# Shaping a nanobody against a stress-response barrel protein

Let's begin with a glutamate. It sits on a helix of our target, a stress-response A/B barrel domain-containing protein from Verrucomicrobiae, and the starting nanobody meets it with both a lysine and an arginine. Every structure and outcome here is computed, with a predicted interface deciding each verdict in place of an experiment.

The target, possibly one domain of a longer protein: MIHYIAFYTLKDGVTSENIEEMIRMSRSRLLKINEAHNVRSGRTIQEKSEFPFFVSADFESMDKLAIFREDPQNLKFEREVIQPHTKDCKEYLFETEPGKDIKYS

The starting nanobody: EVQLQASGGGLVQAGGSLRLSCAASGSDIYVLSMAWYRQSPGKERELVAKSFGGGTRYADSVKGRFTISNDAAKNTVDLQMNSLKPEDTAVYYCNAAVVPLRGGLLVIEDVWGQGTQVTVSS

Folding the sequences together gives this model.
Amino acid sequence: MIHYIAFYTLKDGVTSENIEEMIRMSRSRLLKINEAHNVRSGRTIQEKSEFPFFVSADFESMDKLAIFREDPQNLKFEREVIQPHTKDCKEYLFETEPGKDIKYS
Amino acid sequence: EVQLQASGGGLVQAGGSLRLSCAASGSDIYVLSMAWYRQSPGKERELVAKSFGGGTRYADSVKGRFTISNDAAKNTVDLQMNSLKPEDTAVYYCNAAVVPLRGGLLVIEDVWGQGTQVTVSS
Repeated sequence: MIHYIAFYTLKDGVTSENIEEMIRMSRSRLLKINEAHNVRSGRTIQEKSEFPFFVSADFESMDKLAIFREDPQNLKFEREVIQPHTKDCKEYLFETEPGKDIKYS
Repeated sequence: EVQLQASGGGLVQAGGSLRLSCAASGSDIYVLSMAWYRQSPGKERELVAKSFGGGTRYADSVKGRFTISNDAAKNTVDLQMNSLKPEDTAVYYCNAAVVPLRGGLLVIEDVWGQGTQVTVSS
């Protein structure tokens, strides 16, 4: 699996209520994309953060990631949520191969 | 360091054809998408066509006239432009989303080539 994490910086004036809407919109748009698994988004627990908002998901391949990035729902998410509220994005990729899980206990 | 080299622009009469080509230089990269954008004076840069692992996208204004094609082995993308109109006159830019596969952290990078002028005379 390819693990994708996008970290966002926000425009000046973006409020806590805006971030909550960004989280809701990420669910309403990105969960509809078949290629994306385990979609998550969240906000910083810090009062001030360089990267207050993130989106993550898993993909079976780099080609599936490419399909996700061009999916109409993702493009709509970009236009409605990202473009109005963010000024920069850093997108990181990791391989999450079948390895040892960290034990809970 | 990934660089994009674009070629194929020029002057053509309305109804004519041009073919643009763009190559991504660099070893050890994965190309997620390659695209052509264009910009006319006084207007914002707009997507013309994009090629990615699962398909293609075209601007409505060029559908049926332009065809994007890629060669993944060479990391090149071509734009075949047929039935050209004076409205297609613009500077055309190649764009790519790439992942350099060098050691360390893998990051998606957005890379732009230098523009190439396309002029369609009436």

We number sequentially along each chain, without an antibody numbering scheme. Our glutamate is the target's E70. The binder's CDR1 and CDR2 loops face the helical surface around it, while CDR3 runs along a strand containing the target's E91, Y92 and L93. A script chooses the changes, always to the binder, and we compare each mutant with the parent sequence, meaning the best design so far.

## L32T

L32, in CDR1, rests against the target's M62, L65 and A66. The predicted binding outlook for L32T is negative, so we keep leucine. Threonine only grazes M62 and A66, and the binder's F52 loses some packing too. A shorter, more polar side chain probably covers this hydrophobic patch poorly.

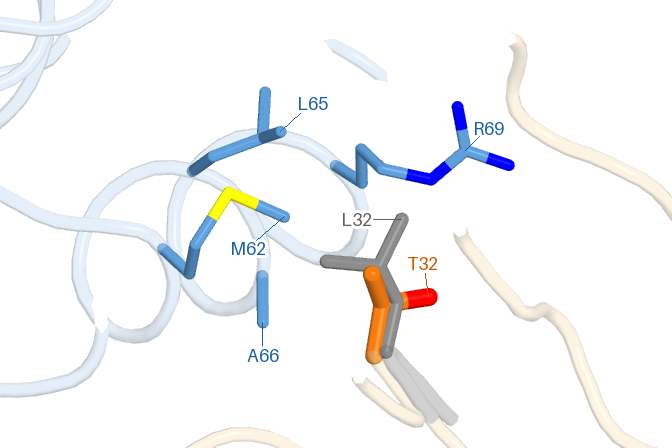
L32T beside the target's M62, L65, A66 and R69, with the old side chain gray, the new one orange and target residues blue. Dashes in these pictures mark polar contacts in a single prediction; the text counts only contacts that most of the models share.

## G53I, L105R and I108M

G53, in CDR2, brushes the target's D63 and A66. In CDR3, L105 touches the target's Y92 and F94, while I108 contacts Y4, R69, E91 and L93 and makes a backbone hydrogen bond to E91.

This mutant is predicted to be far less able to bind, and we discard it. It has no reliable modelled position on the target. Crowding at position 53 is plausible, but we cannot separate the changes.

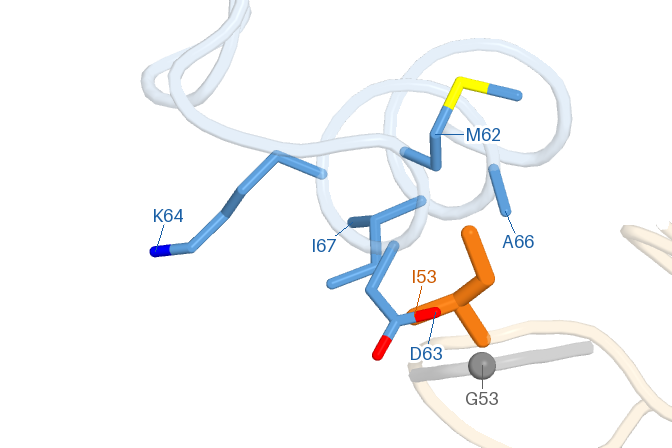
G53I laid onto the parent's pose, near the target's M62, D63, K64, A66 and I67.

## K50I, A97Q and I108R

K50, in CDR2, forms a salt bridge with the target's E70. A97, in CDR3, just reaches the target's R69, and I108 lies along the target's strand. Against the parent sequence, we get a computed loss in affinity, and the parent stays.

Q97 hydrogen-bonds to the target's R69, and R108 finds salt bridges with E78 and E91. However, R108 also brings positive charge close to R69, I50 cannot pair with E70, and the backbone bonds to E91 and L93 disappear. These costs seem to outweigh the new polar contacts.

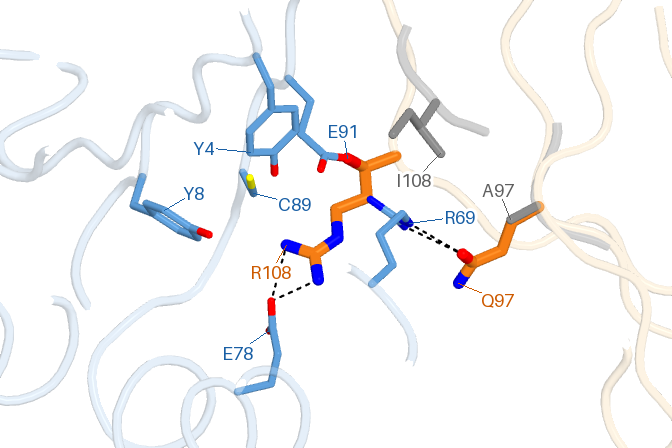
I108R and A97Q, with the old binder laid onto the new pose, near the target's Y4, Y8, R69, E78, C89 and E91.

## G54M and L106M

G54, in CDR2, skims the target's I67, and L106, in CDR3, bonds backbone to backbone with the target's L93. The modelled outlook is unfavorable, so neither change is kept. M106 preserves that bond and adds packing, M54 finds no stable partner, and the binder's R57 leaves the target's L75. The contacts offer no clear explanation.

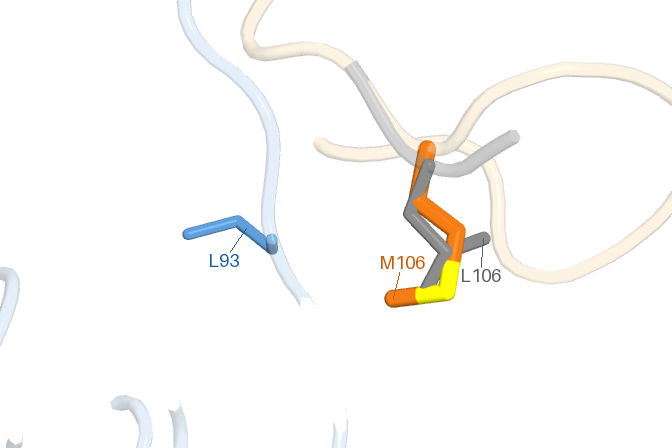
L106M next to the target's L93.

## L106R

Here we change only L106, the backbone partner of the target's L93. The L106R mutant is expected to bind better, and it becomes the parent sequence.

Arginine gives up that bond, but forms a salt bridge with the target's D88 and a hydrogen bond to the backbone of C89. The binder's V107 now reaches the target's E91 and L93. A long, positive side chain may suit this acidic neighborhood, although several contacts shift at once.

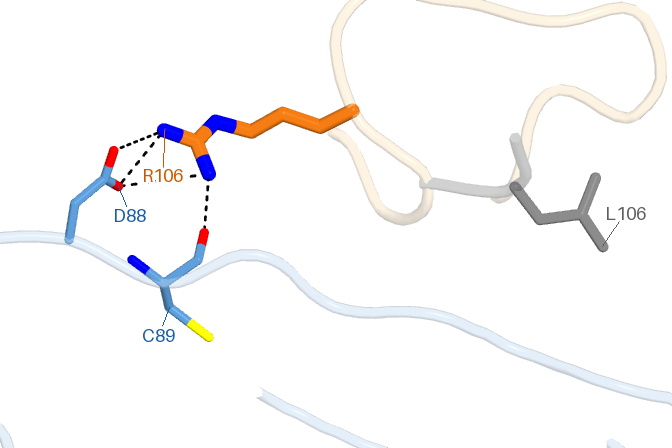
L106R, with the old binder laid onto the new pose, near the target's D88 and C89.

## V107I

V107, in CDR3, now lies against the target's E91, Y92 and L93. For V107I, the computed result is weaker affinity, and valine stays. Isoleucine retains only Y92. Perhaps its extra methyl group keeps the loop from settling against the strand.

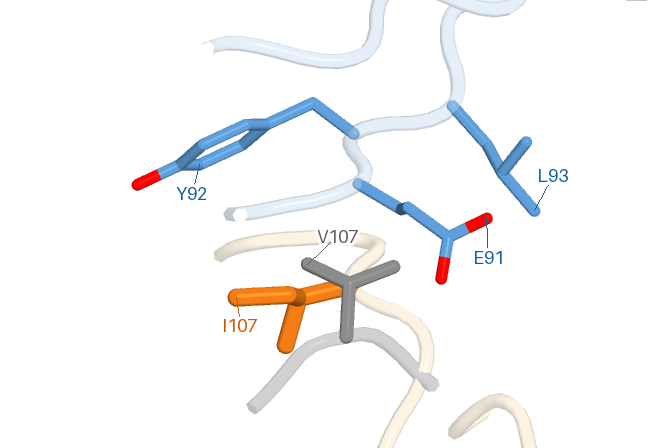
V107I beside the target's E91, Y92 and L93.

## F52N, V99M and L101W

F52, in CDR2, covers the target's I67 and E70. In CDR3, V99 touches the target's M62 and L93, and L101 touches Y104. The predicted outlook is strongly negative, so the parent sequence stands. No trustworthy pose emerges. Losing an aromatic ring or adding bulk to CDR3 could each be responsible.

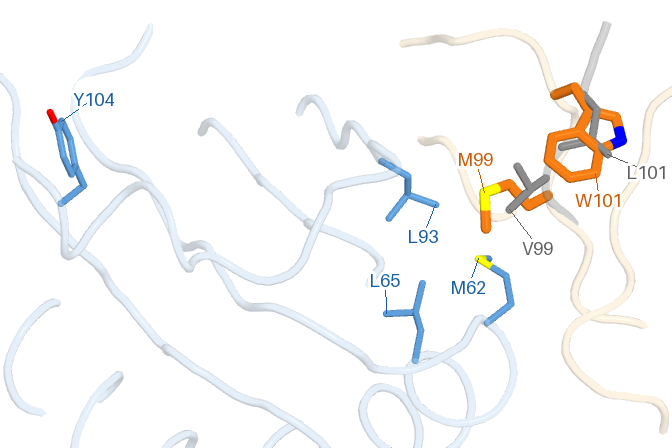
V99M and L101W near the target's M62, L65, L93 and Y104.

## G55R and L101R

G55, in CDR2, has no lasting contact, while L101 leans on the target's Y104. This pair is predicted to leave the binder better able to bind, and we carry both forward.

R55 lies against the target's I67 and reaches E35 for a salt bridge, while R101 keeps the Y104 contact. Arginine offers a carbon stem for packing as well as a charged tip, which may help at either position.

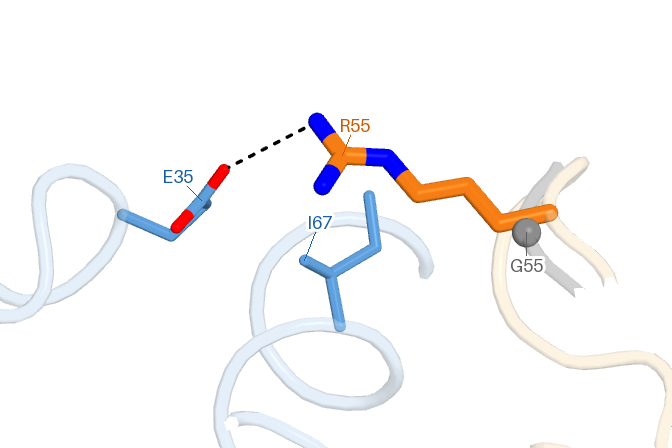
G55R with the target's E35 and I67.

## V31I, G53A and D110N

Neither V31, in CDR1, nor D110, in CDR3, holds onto the target, and G53 only skirts its D63, A66 and I67. Together, the changes bring a computed gain in affinity, giving us a new parent sequence.

A53 settles against the target's D63 and I67, while I31 and N110 remain out of contact. The binder's Y30 gains the target's Y104 and a bond to the D63 backbone, though R55 loses its salt bridge. Alanine plausibly fills a small gap, but the other changes could contribute indirectly.

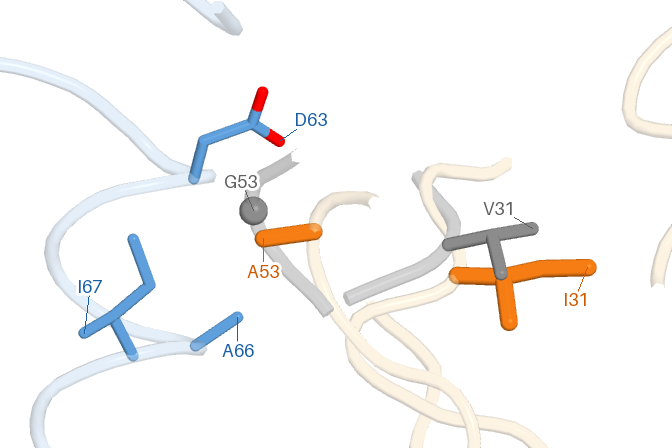
G53A and V31I, shown with the target's D63, A66 and I67.

## V99N, R106K and I108M

V99 spans the target's M62 and L93. In this parent's model, R106 rests on the target's L93 and bonds to its backbone, so the D88 pairing is not a constant feature. I108 contacts the target's R69, E91 and L93.

The modelled outlook is much poorer, and we reject the mutant. N99 keeps only M62, K106 loses steady contact, and M108 gains Y4 but loses the backbone bond to E91. All three let go of L93, suggesting a loosened grip on the strand.

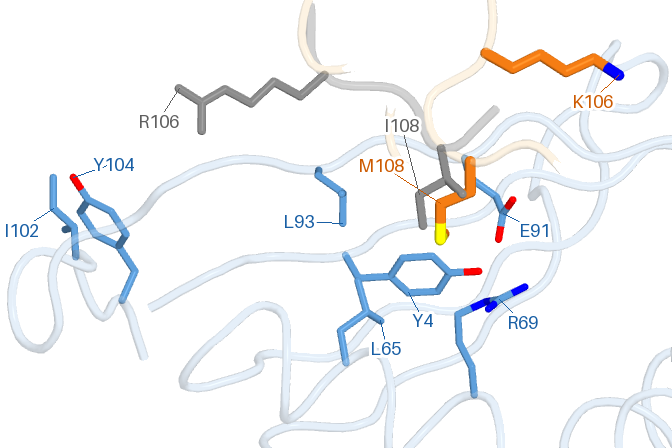
I108M and R106K among the target's Y4, L65, R69, E91, L93, I102 and Y104.

## Y30M

Y30, in CDR1, touches the target's M62 and Y104 and hydrogen-bonds to both the side chain and backbone of D63. Y30M is expected to bind less well, so tyrosine stays. Methionine keeps M62 alone. It has neither ring nor hydroxyl, which probably explains why it cannot serve both the nonpolar and polar partners.

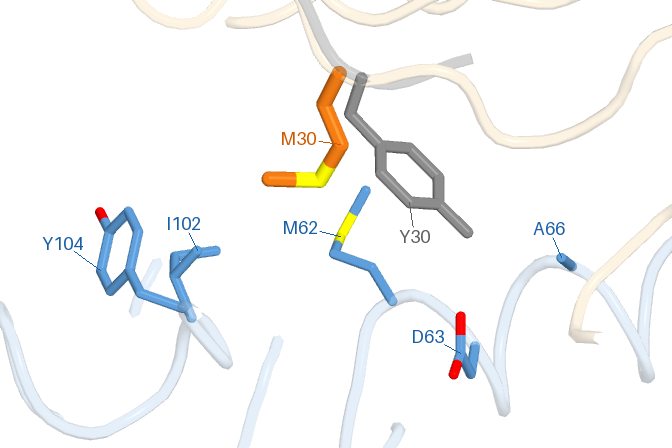
Y30M near the target's M62, D63, A66, I102 and Y104.

## R57Y and R101Q

R57, in CDR2, forms a salt bridge with the target's E70 and touches L75, while R101 rests on Y104. The computed affinity falls, and we keep both arginines. Q101 hydrogen-bonds to Y104, but Y57 has no steady partner. The missing charge pair is a likely cost, though this mutant does not isolate it.

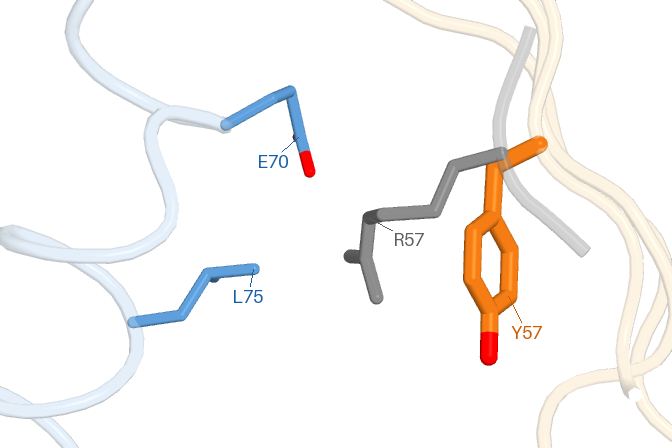
R57Y beside the target's E70 and L75.

## R101L and R106Y

R101 contacts the target's Y104, and R106 holds the target's L93. The predicted outlook for replacing both is negative, and the parent sequence remains. Yet L101 keeps Y104, and Y106 keeps L93 while adding the target's I102. The contacts do not explain the loss, though reduced positive charge might matter.

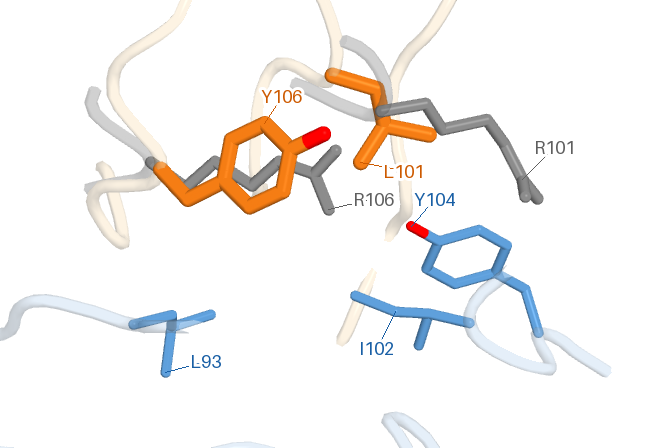
R106Y and R101L with the target's L93, I102 and Y104.

## Y30I, A53T and V99E

Y30 engages the target's M62, D63 and Y104, A53 fits against D63 and I67, and V99 bridges M62 and L93. This mutant is predicted to be far less able to bind, and we set it aside. Its placement on the target is uncertain. Lost hydrogen bonds, crowding at position 53 and a charge in a hydrophobic spot are all possible causes.

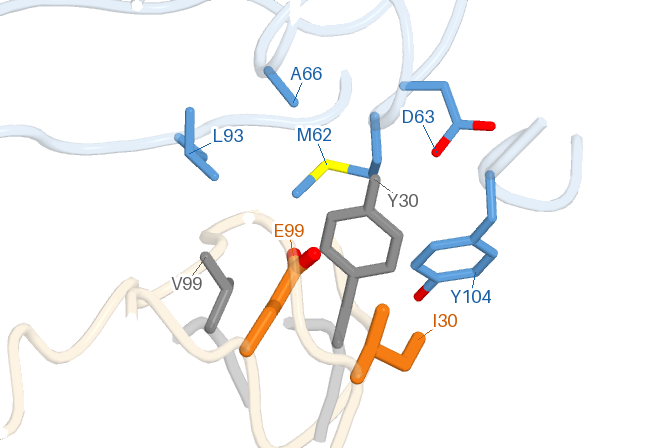
Y30I and V99E laid onto the parent's pose, near the target's M62, D63, A66, L93 and Y104.

## F52N

Now we change F52 by itself, replacing the ring that covers the target's I67 and E70. The result is a large computed loss in affinity, so phenylalanine stays. Asparagine still touches E70 and hydrogen-bonds to the target's A66 backbone, but loses I67. The bond apparently cannot replace a broad nonpolar surface. This change may also account for much of the earlier triple mutant's predicted loss.

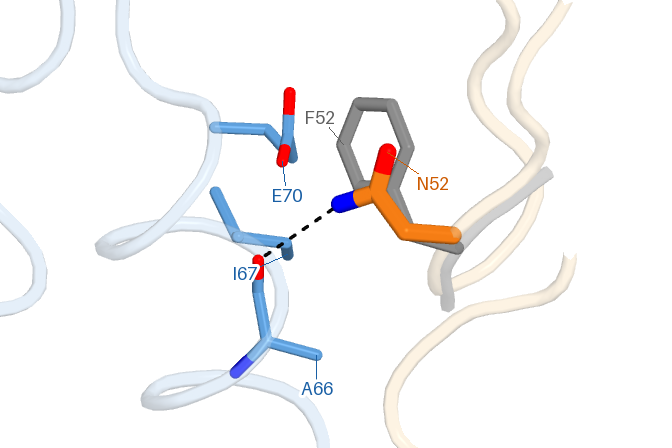
F52N against the target's A66, I67 and E70.

## A53G, R55L and N110Y

A53 touches the target's D63 and I67, R55 also touches I67, and N110 has no regular partner. The modelled outlook is strongly negative, and none of these changes is kept.

G53 makes only glancing contact, L55 retains I67, and Y110 hydrogen-bonds to the target's R69. Elsewhere, the binder's R106 loses its backbone bond to the target's L93. Looser fits at both helix and strand may be responsible.

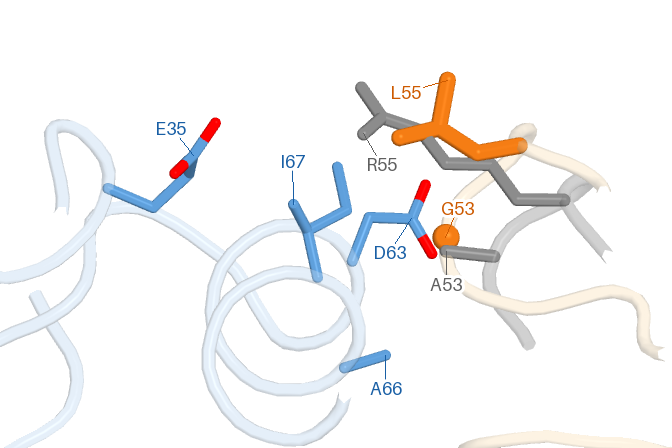
A53G and R55L near the target's E35, D63, A66 and I67.

## What this target wants from a binder

Our best design carries V31I, G53A, G55R, L101R, L106R and D110N. It is predicted to bind far better than the starting nanobody, with a confidently modelled interface.

Its sequence is: EVQLQASGGGLVQAGGSLRLSCAASGSDIYILSMAWYRQSPGKERELVAKSFAGRTRYADSVKGRFTISNDAAKNTVDLQMNSLKPEDTAVYYCNAAVVPRRGGLRVIENVWGQGTQVTVSS

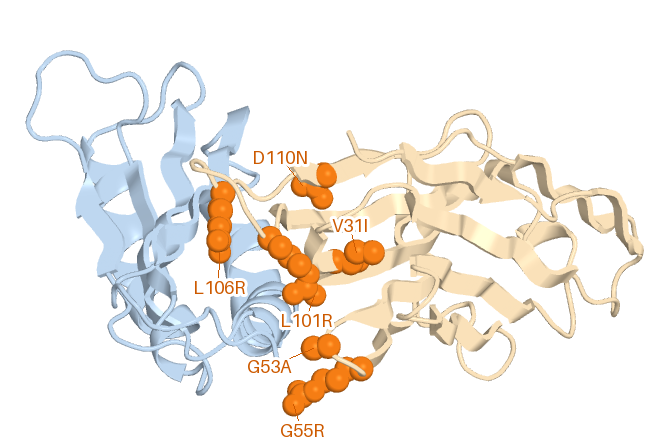
The final complex, with the target pale blue, the binder pale orange and side chains that differ from the start as orange spheres.

On the target's helical face, the predictions favor an aromatic ring at binder position 52 over I67, leucine at 32 against L65 and A66, and tyrosine at 30 to hydrogen-bond with D63. Single changes support each of these. With less certainty, since the evidence comes from combined changes, they favor a small alanine at 53, arginine at 55, and the binder's K50 and R57 around our glutamate, E70.

Along the target's strand, the predictions favor arginine at binder position 106 and valine at 107, with the backbones of 106 and 108 bonded to the target's L93 and E91. The binder's hydrophobic V99, L105 and I108 complete that surface, and R101 meets the target's Y104, though none of these is tested alone.

The predictions argue against putting small polar residues on the hydrophobic patches, removing the positive charges beside the target's E70, or loosening the backbone pairing. An added hydrogen bond or salt bridge often fails to make up for the fit that is lost.